Student: The target is the HTH arsR-type domain-containing protein from Formimonas warabiya.

Target sequence: MFASLGNQTRLHVVEFLSRGPASVREIAEGVGIKQSITSQHLAVLQHAGITVCRREGQQHYYSLRGPRIVQILQLAEEFYELNRENLNHLWEGESE

Starting binder: SVTEEEIDESYEEILEALEELRDVAKEIAKAGGDSPLLLVLKAIFKSLFKKFIRRIVIYINLLIEYADDLDDDDDDDDDDDDDDD

Modelled complex:
């Protein structure tokens, strides 16, 4: 849903994390970008207080931080999923 | 520069857009079948959902900009030129 709003890769990372904690590799694969670029976006997001990193064994997991951002993204995902057919091609006909 | 008030206002706009979505979702549930009203309501819901997402994007960008502004403001140099001779 964010990916069609102007190709903001960092926003796609945020959307991916709204579904739960993930490693850099999982985020990179889910968004379709390199791990090095993923790490750069996560650094910006962590500086802004939007994400937090937690070490679990040998893996580093990122998750959304803050009740405001978590709440609104979870609600957005819920509305999108409940209305998927109506919201198909949501940005169709909009060009950059 | 971005202020905390601007961030809070952006969040409030998200909540307002969410209430609009909730209101139309209730009307869709009441309409219940295949009707001309349902088609109109679904189009309105789609438009409101776009608005809601756009406001979330704005909010996220304000958070990032605010963090950057704090770092830049720490670099402001108020050195007085007190060398009078």
């Amino acid at each position: 849903m964010f990916a069609s709003l102007g190709n903001q890769t960092r926003l796609h990372v945020v959307e991916f994390l709204s579904r739960g904690p993930a490693s850099v590799r999982e985020i990179a694969e889910g968004v379709g970008i390199k791990q090095s670029i993923t790490s750069q976006h996560l650094a910006v997001l962590q500086h802004a207080g939007i994400t937090v990193c937690r070490r679990e064994g040998q893996q580093h997991y990122y998750s959304l931080r803050g009740p405001r951002i978590v709440q609104i993204l979870q609600l957005a995902e819920e509305f999108y999923e409940l209305n998927r057919e109506n919201l198909n091609h949501l940005w169709e006909g909009e060009s950059e | 520069s971005v202020t905390e008030e601007e961030i809070d206002e952006s969040y409030e706009e998200i909540l307002e857009a969410l209430e609009e979505l909730r209101d139309v979702a209730k009307e869709i549930a009441k309409a219940g079948g295949d009707s001309p009203l349902l088609l109109v309501l679904k189009a309105i819901f789609k438009s409101l959902f776009k608005k809601f997402i756009r406001r979330i994007v704005i909010y996220i960008n304000l958070l990032i900009e605010y963090a950057d502004d704090l770092d830049d403001d720490d670099d402001d140099d108020d050195d007085d030129d007190d060398d009078d001779d």

Tutor: Every structure and binding outcome here is a computed prediction, not a measurement.

Student: What does the binder mutation Tyr11Glu do? This first-helix tyrosine rests against the target's Arg68.

Tutor: It is predicted to diminish binding greatly, so the starting binder remains the working design. Glu11 forms a salt bridge with Arg68, but the binder's Asp8 loses its own. The variant probably gives up a useful ring just to trade one charge pair for another.

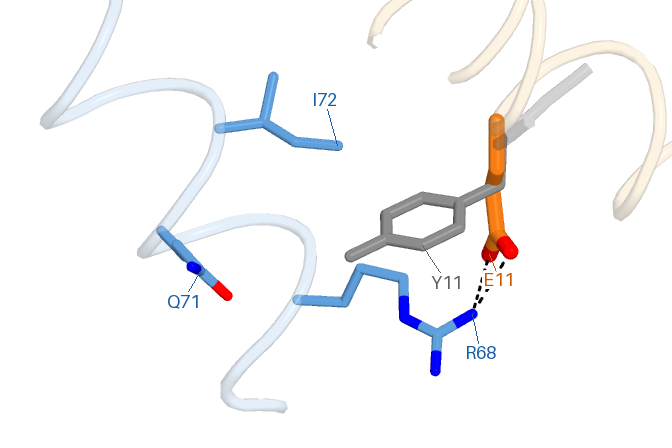
Tyr11Glu, with the old side chain gray, the new one orange, and target residues Arg68, Gln71 and Ile72 blue. These views use one predicted model apiece and draw its polar contacts as dashes; a bond that most other predictions lack is treated as absent in the text.

Student: What about Asp8Tyr with the second-helix mutations Phe45Asn and Ala67Thr? Asp8 pairs with target Arg68, Phe45 touches target Phe79, Asn83 and Leu87, and Ala67 meets target His47 and Ala48.

Tutor: This variant comes out far behind in the prediction, with no reliable bound arrangement. Losing a charge pair or aromatic packing could explain it, but no single mutation can be blamed.

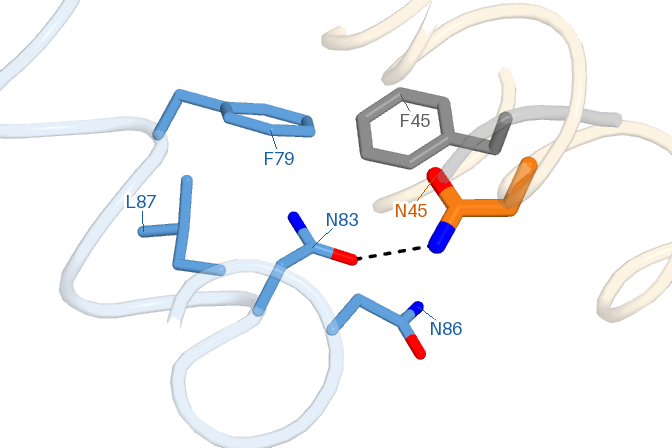
Phe45Asn beside target Phe79, Asn83, Asn86 and Leu87.

Student: And Lys42Gln? This second-helix lysine touches target Asn86 and hydrogen-bonds to it through its own backbone.

Tutor: It is predicted to be tolerated, without gain, so lysine stays. Glutamine keeps the same contacts, plausibly because a backbone bond needs no particular side chain.

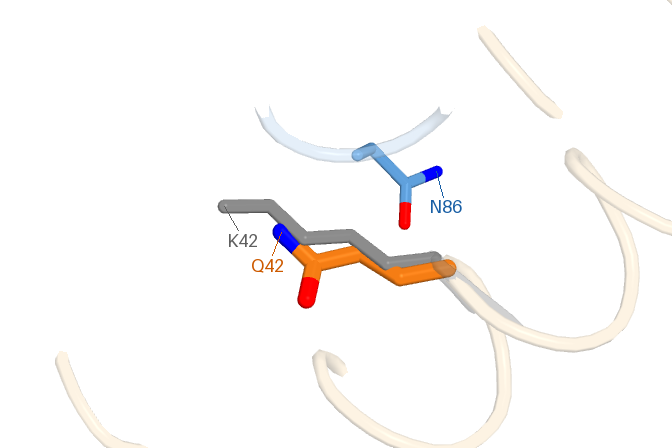
Lys42Gln beside target Asn86.

Student: How do Arg54Glu, Leu63Tyr and Ala67Glu fare together? Along the second helix, Arg54 pairs with target Glu94, Leu63 touches target Ile50, and Ala67 meets target His47 and Ala48.

Tutor: They are expected to hurt badly, and the binder cannot be placed with confidence. Repulsion from Glu94 or crowding by the larger residues at 63 and 67 may contribute.

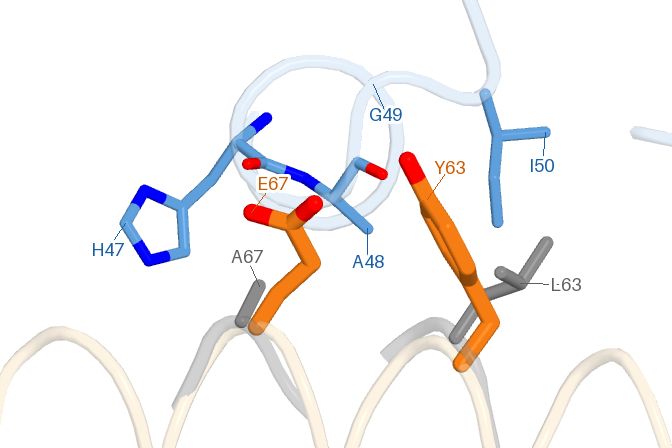
Ala67Glu and Leu63Tyr laid onto the earlier pose, near target His47, Ala48 and Ile50.

Student: What if Lys42Tyr puts a ring at the contact with target Asn86?

Tutor: Predicted binding is about unchanged, and lysine stays. Tyr42 touches target Asn86 and Leu90 but loses the backbone bond, so gains and losses may cancel.

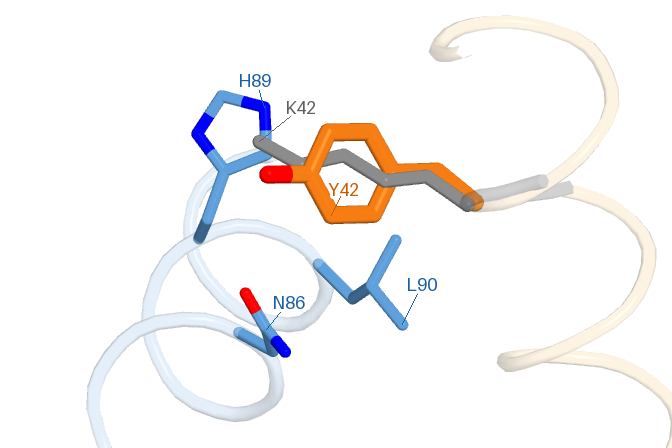
Lys42Tyr near target Asn86, His89 and Leu90, with the old binder laid onto the new pose.

Student: What about Phe45His with Asp71Glu? Phe45 lies against target Phe79, Asn83 and Leu87, while Asp71, farther along that helix, hydrogen-bonds to target His47.

Tutor: The modelled interaction gets weaker. His45 keeps those neighbors and adds a hydrogen bond to target Asn86, while Glu71 touches His47 without bonding. A more polar ring on a greasy patch, or the lost bond, could be responsible.

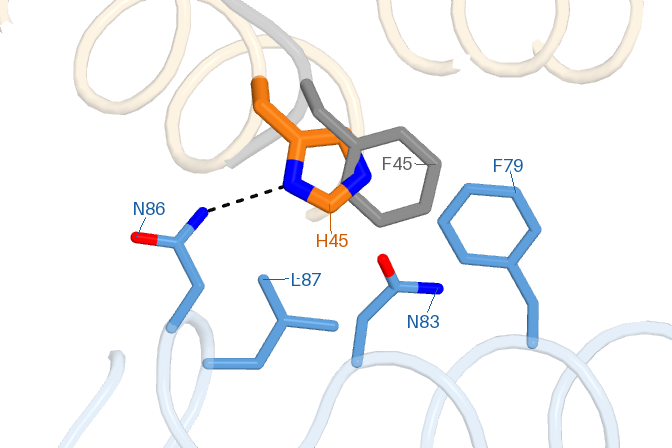
Phe45His among target Phe79, Asn83, Asn86 and Leu87.

Student: And Ile64Leu? This second-helix isoleucine nestles against target Val44, Ala48 and Ile50.

Tutor: It is predicted to diminish binding. Leucine keeps Ile50 and reaches target Arg10, but leaves Val44 and Ala48. The two side chains are similarly greasy, so the position of the branch probably matters.

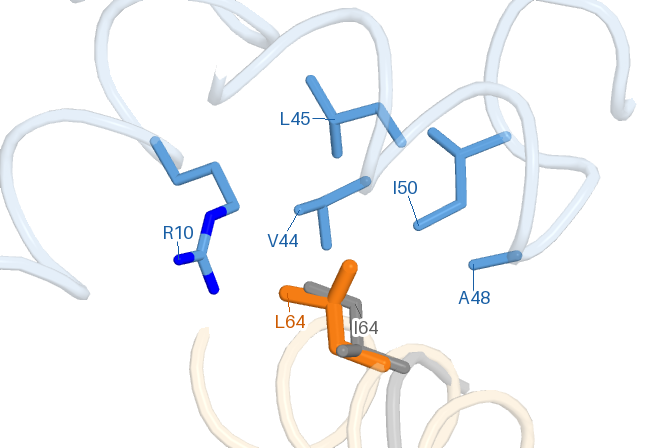
Ile64Leu among target Arg10, Val44, Ala48 and Ile50.

Student: What happens when Tyr11Thr replaces the ring resting on target Arg68?

Tutor: It is predicted to be very damaging, leaving no dependable model of the complex. Together with the glutamate result, this suggests that a smaller polar residue cannot replace the ring's broad surface.

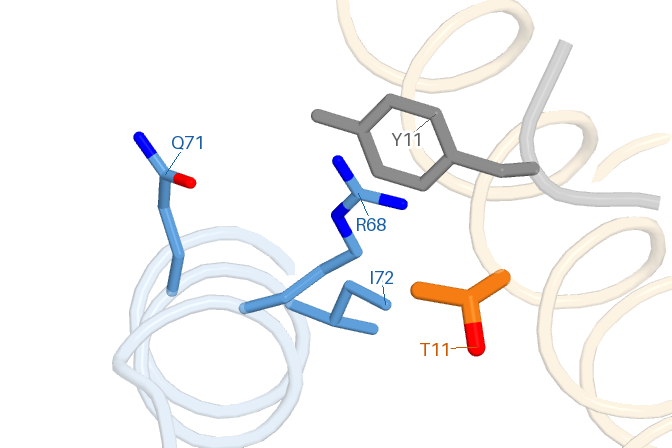
Tyr11Thr near target Arg68, Gln71 and Ile72.

Student: What about Lys50Leu? From the second helix, lysine touches target Leu90 and Trp91, bonds to Leu90's backbone and pairs with target Glu94.

Tutor: That variant comes out behind in the prediction. Leu50 keeps only the packing against Leu90. Lysine seems to suit this site by offering both a greasy stem and a charged tip.

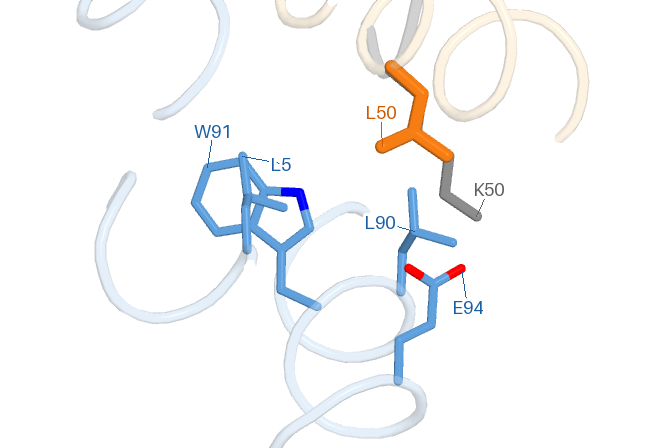
Lys50Leu near target Leu90, Trp91 and Glu94.

Student: And Phe49Val, next door? The ring contacts target Phe79, Tyr80, Leu87 and Leu90.

Tutor: The modelled interaction holds about level, and the working design stands. The binder shifts, with Val49 meeting target Trp91 and binder Phe45 reaching Leu90. That rearrangement may compensate for the missing ring.

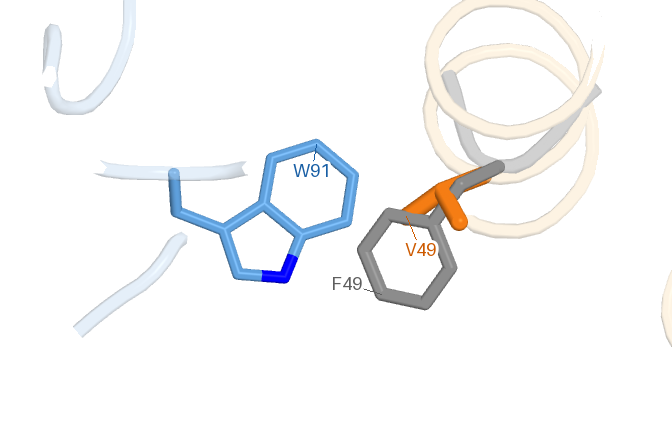
Phe49Val beside target Trp91, with the old binder laid onto the new pose.

Student: What does Ile60Leu do? This second-helix residue sits against target Leu11 and Ile69.

Tutor: It is expected to hurt. Leucine keeps Ile69 but trades Leu11 for target Ile50. As at binder position 64, isoleucine's shape apparently fits better.

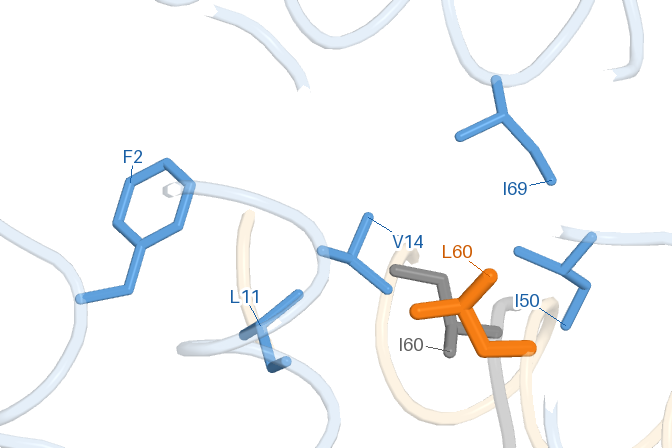
Ile60Leu among target Leu11, Ile50 and Ile69.

Student: How about Lys46Arg? This second-helix lysine lies along target Leu87 and Leu90.

Tutor: It is predicted to boost binding and enters the working design. Arginine still touches both leucines and adds hydrogen bonds to the target backbone at Asn86, Asn88 and His89. Its broad, donor-rich tip likely suits the carbonyl oxygens there.

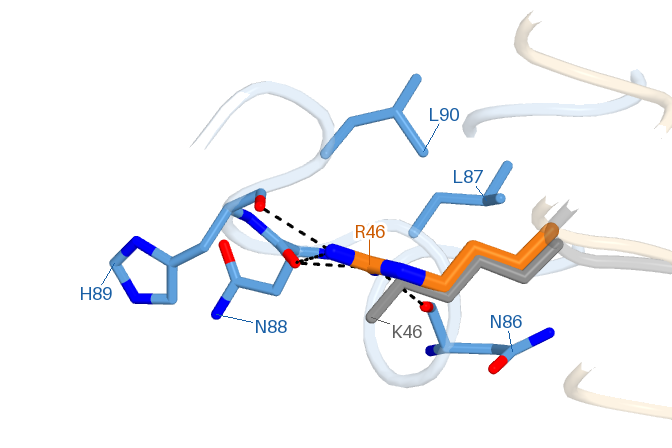
Lys46Arg beside the target stretch from Asn86 to Leu90.

Student: What about Ile53Lys with Ile64Val? In this working design, second-helix Ile53 touches target Trp91, and Ile64 touches target Arg10, Val44 and Ala48.

Tutor: The modelled interaction weakens. Lys53 leaves Trp91 and only grazes target Leu11, while Val64 loses Arg10. Either a charge in greasy surroundings or valine's shorter reach could be the cause.

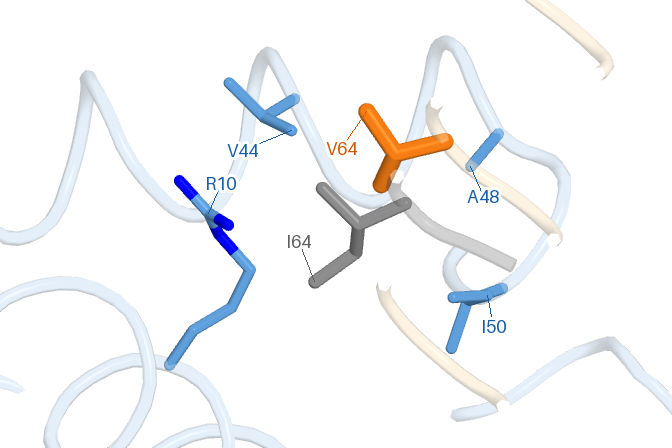
Ile64Val among target Arg10, Val44, Ala48 and Ile50.

Student: And Asp68Arg? This second-helix aspartate just brushes target His47.

Tutor: It makes little difference to predicted binding and is not kept. Arginine also only skims His47, so the position is probably too peripheral for its charge to matter.

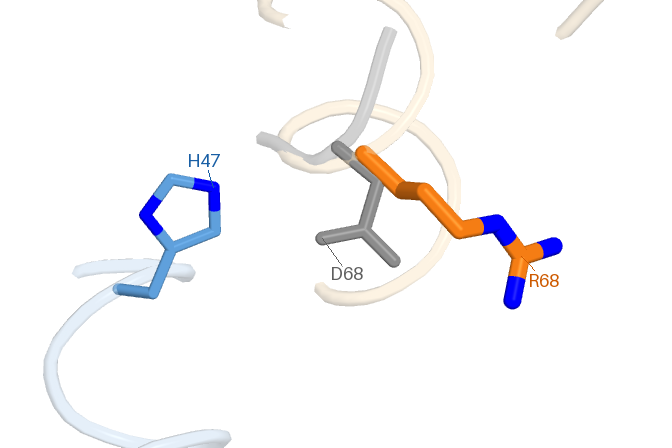
Asp68Arg beside target His47.

Student: What about Arg46Ala with Ile64Val? Arg46 bonds to the target backbone and touches target Leu87 and Leu90, while Ile64 meets target Arg10, Val44 and Ala48.

Tutor: The pair is predicted to be damaging. Ala46 retains only Leu90, and Val64 again loses Arg10. The missing backbone bonds are a plausible cause, though valine may share the blame.

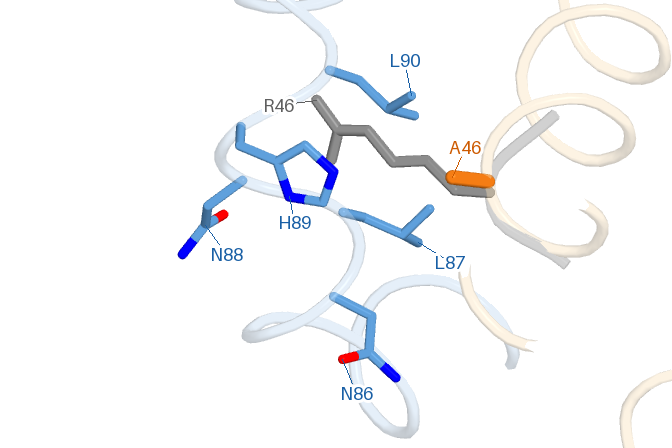
Arg46Ala beside the target stretch from Asn86 to Leu90.

Student: How do Leu21Thr, Arg22Lys and Phe49Tyr fare? On the first helix, Leu21 touches target Phe79, and Arg22 grazes target Leu75 and Phe79. Phe49 meets target Phe79, Tyr80, Leu87 and Leu90.

Tutor: They come out ahead in the prediction, and all three are carried forward. Thr21 and Lys22 both contact Phe79. Tyr49 keeps the ring's neighbors, adds target Phe2 and hydrogen-bonds to the backbone of target Ala76. Its hydroxyl may help anchor the ring, but the credit belongs to the group.

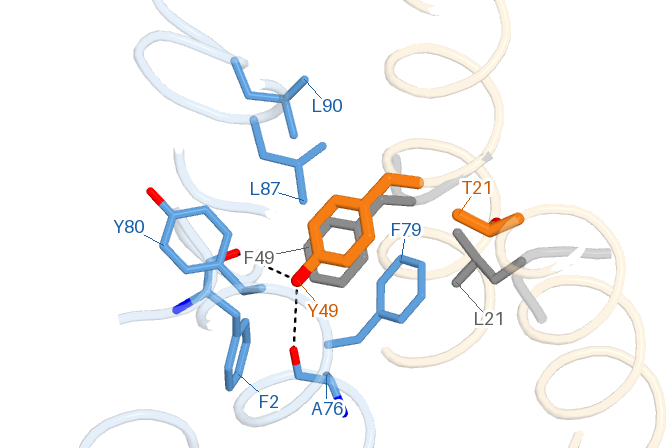
Phe49Tyr and Leu21Thr near target Phe2, Ala76, Phe79 and Tyr80.

Student: What does Val57Glu do? This second-helix valine touches target Leu5 and Leu11.

Tutor: It is predicted to diminish binding. Glu57 keeps Leu11 and bonds to target Asn7 and the backbone of target Gln8, but leaves Leu5. Meanwhile, binder Arg46 loses its bonds to target Asn88 and His89, and binder Tyr49 its bond to target Ala76. The new bonds may not repay those losses.

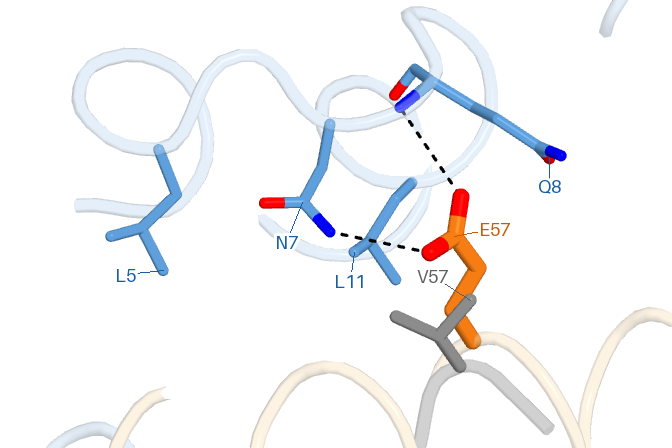
Val57Glu near target Leu5, Asn7, Gln8 and Leu11.

Student: And Tyr11Phe, Arg46Val and Tyr49Phe together? Tyr11 now hydrogen-bonds to target Gln71, while Arg46 and Tyr49 bond to the target backbone.

Tutor: The modelled interaction gets much weaker. Both rings keep most or all of their packing and Val46 touches target Leu90, but those hydrogen bonds vanish. The polar groups therefore seem valuable collectively, though their separate shares are unknown.

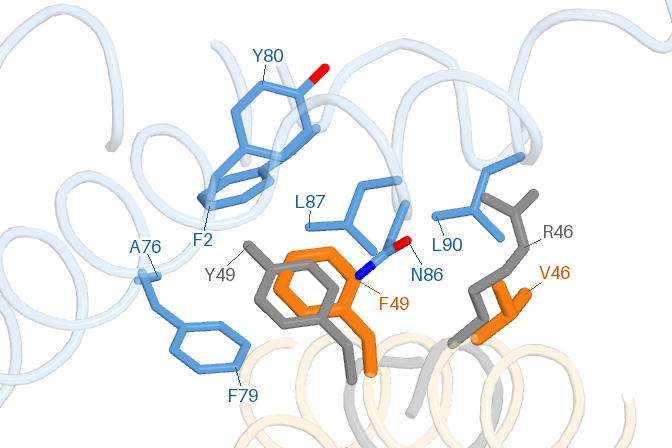
Tyr49Phe and Arg46Val near target Ala76, Phe79, Asn86 and Leu90.

Student: What about Leu18Ala with Val57Glu? First-helix Leu18 rests on target Leu75 and Phe79, and Val57 on target Leu5 and Leu11.

Tutor: The pair is predicted to be advantageous, and both join the working design. Ala18 keeps Phe79, Glu57 touches only Leu11, and binder Phe52 gains Leu75. Because Val57Glu alone falls behind, Leu18Ala makes the difference in this setting. A smaller residue might let the helices settle differently, but the contacts do not clearly explain the gain.

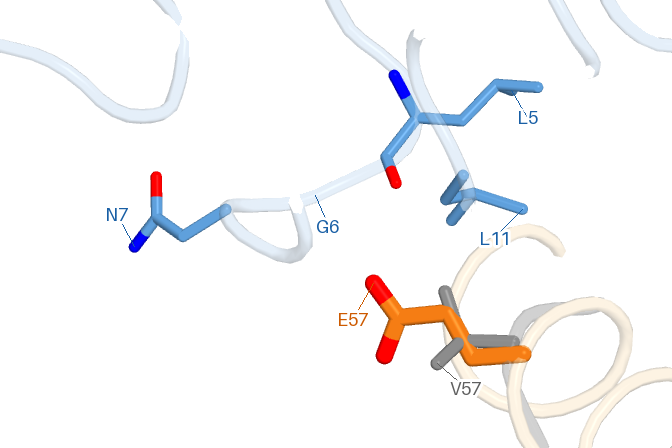
Val57Glu near target Leu5, Gly6, Asn7 and Leu11.

Student: Which design is best overall?

Tutor: That one, which carries Leu18Ala, Leu21Thr, Arg22Lys, Lys46Arg, Phe49Tyr and Val57Glu. Its interface is modelled with confidence, and it is predicted to bind far better than the starting binder.

Final sequence: SVTEEEIDESYEEILEAAEETKDVAKEIAKAGGDSPLLLVLKAIFRSLYKKFIRRIEIYINLLIEYADDLDDDDDDDDDDDDDDD

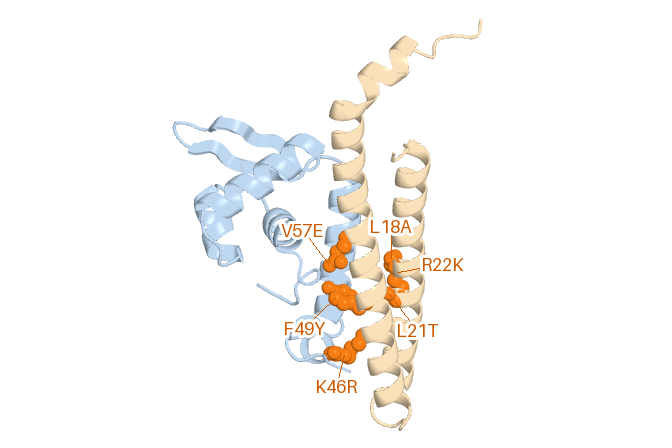
The whole final complex, with the target pale blue, the binder pale orange and side chains that differ from the start as orange spheres.

Student: So what does this target want from a binder?

Tutor: The predictions favor a closely fitted, greasy helical face supported by polar bonds. On the binder's second helix, that means isoleucine rather than leucine at 60, near target Ile69, and at 64, against target Val44 and Ala48. Arginine at 46 reaches the target backbone around Asn86, and lysine at 50 lies across target Leu90 and Trp91 to pair with Glu94. Combined mutations also point, less firmly, to phenylalanine at 45, tyrosine at 49 and isoleucine at 53.

On the first helix, the predictions favor tyrosine at 11 against target Arg68, and a small alanine at 18 beside target Phe79, at least when binder Glu57 is present. Binder positions 42 and 68 tolerate the substitutions tried. The predictions argue against putting small polar residues at 11, introducing Glu57 alone, or stripping the hydrogen-bonding groups from 11, 46 and 49 together.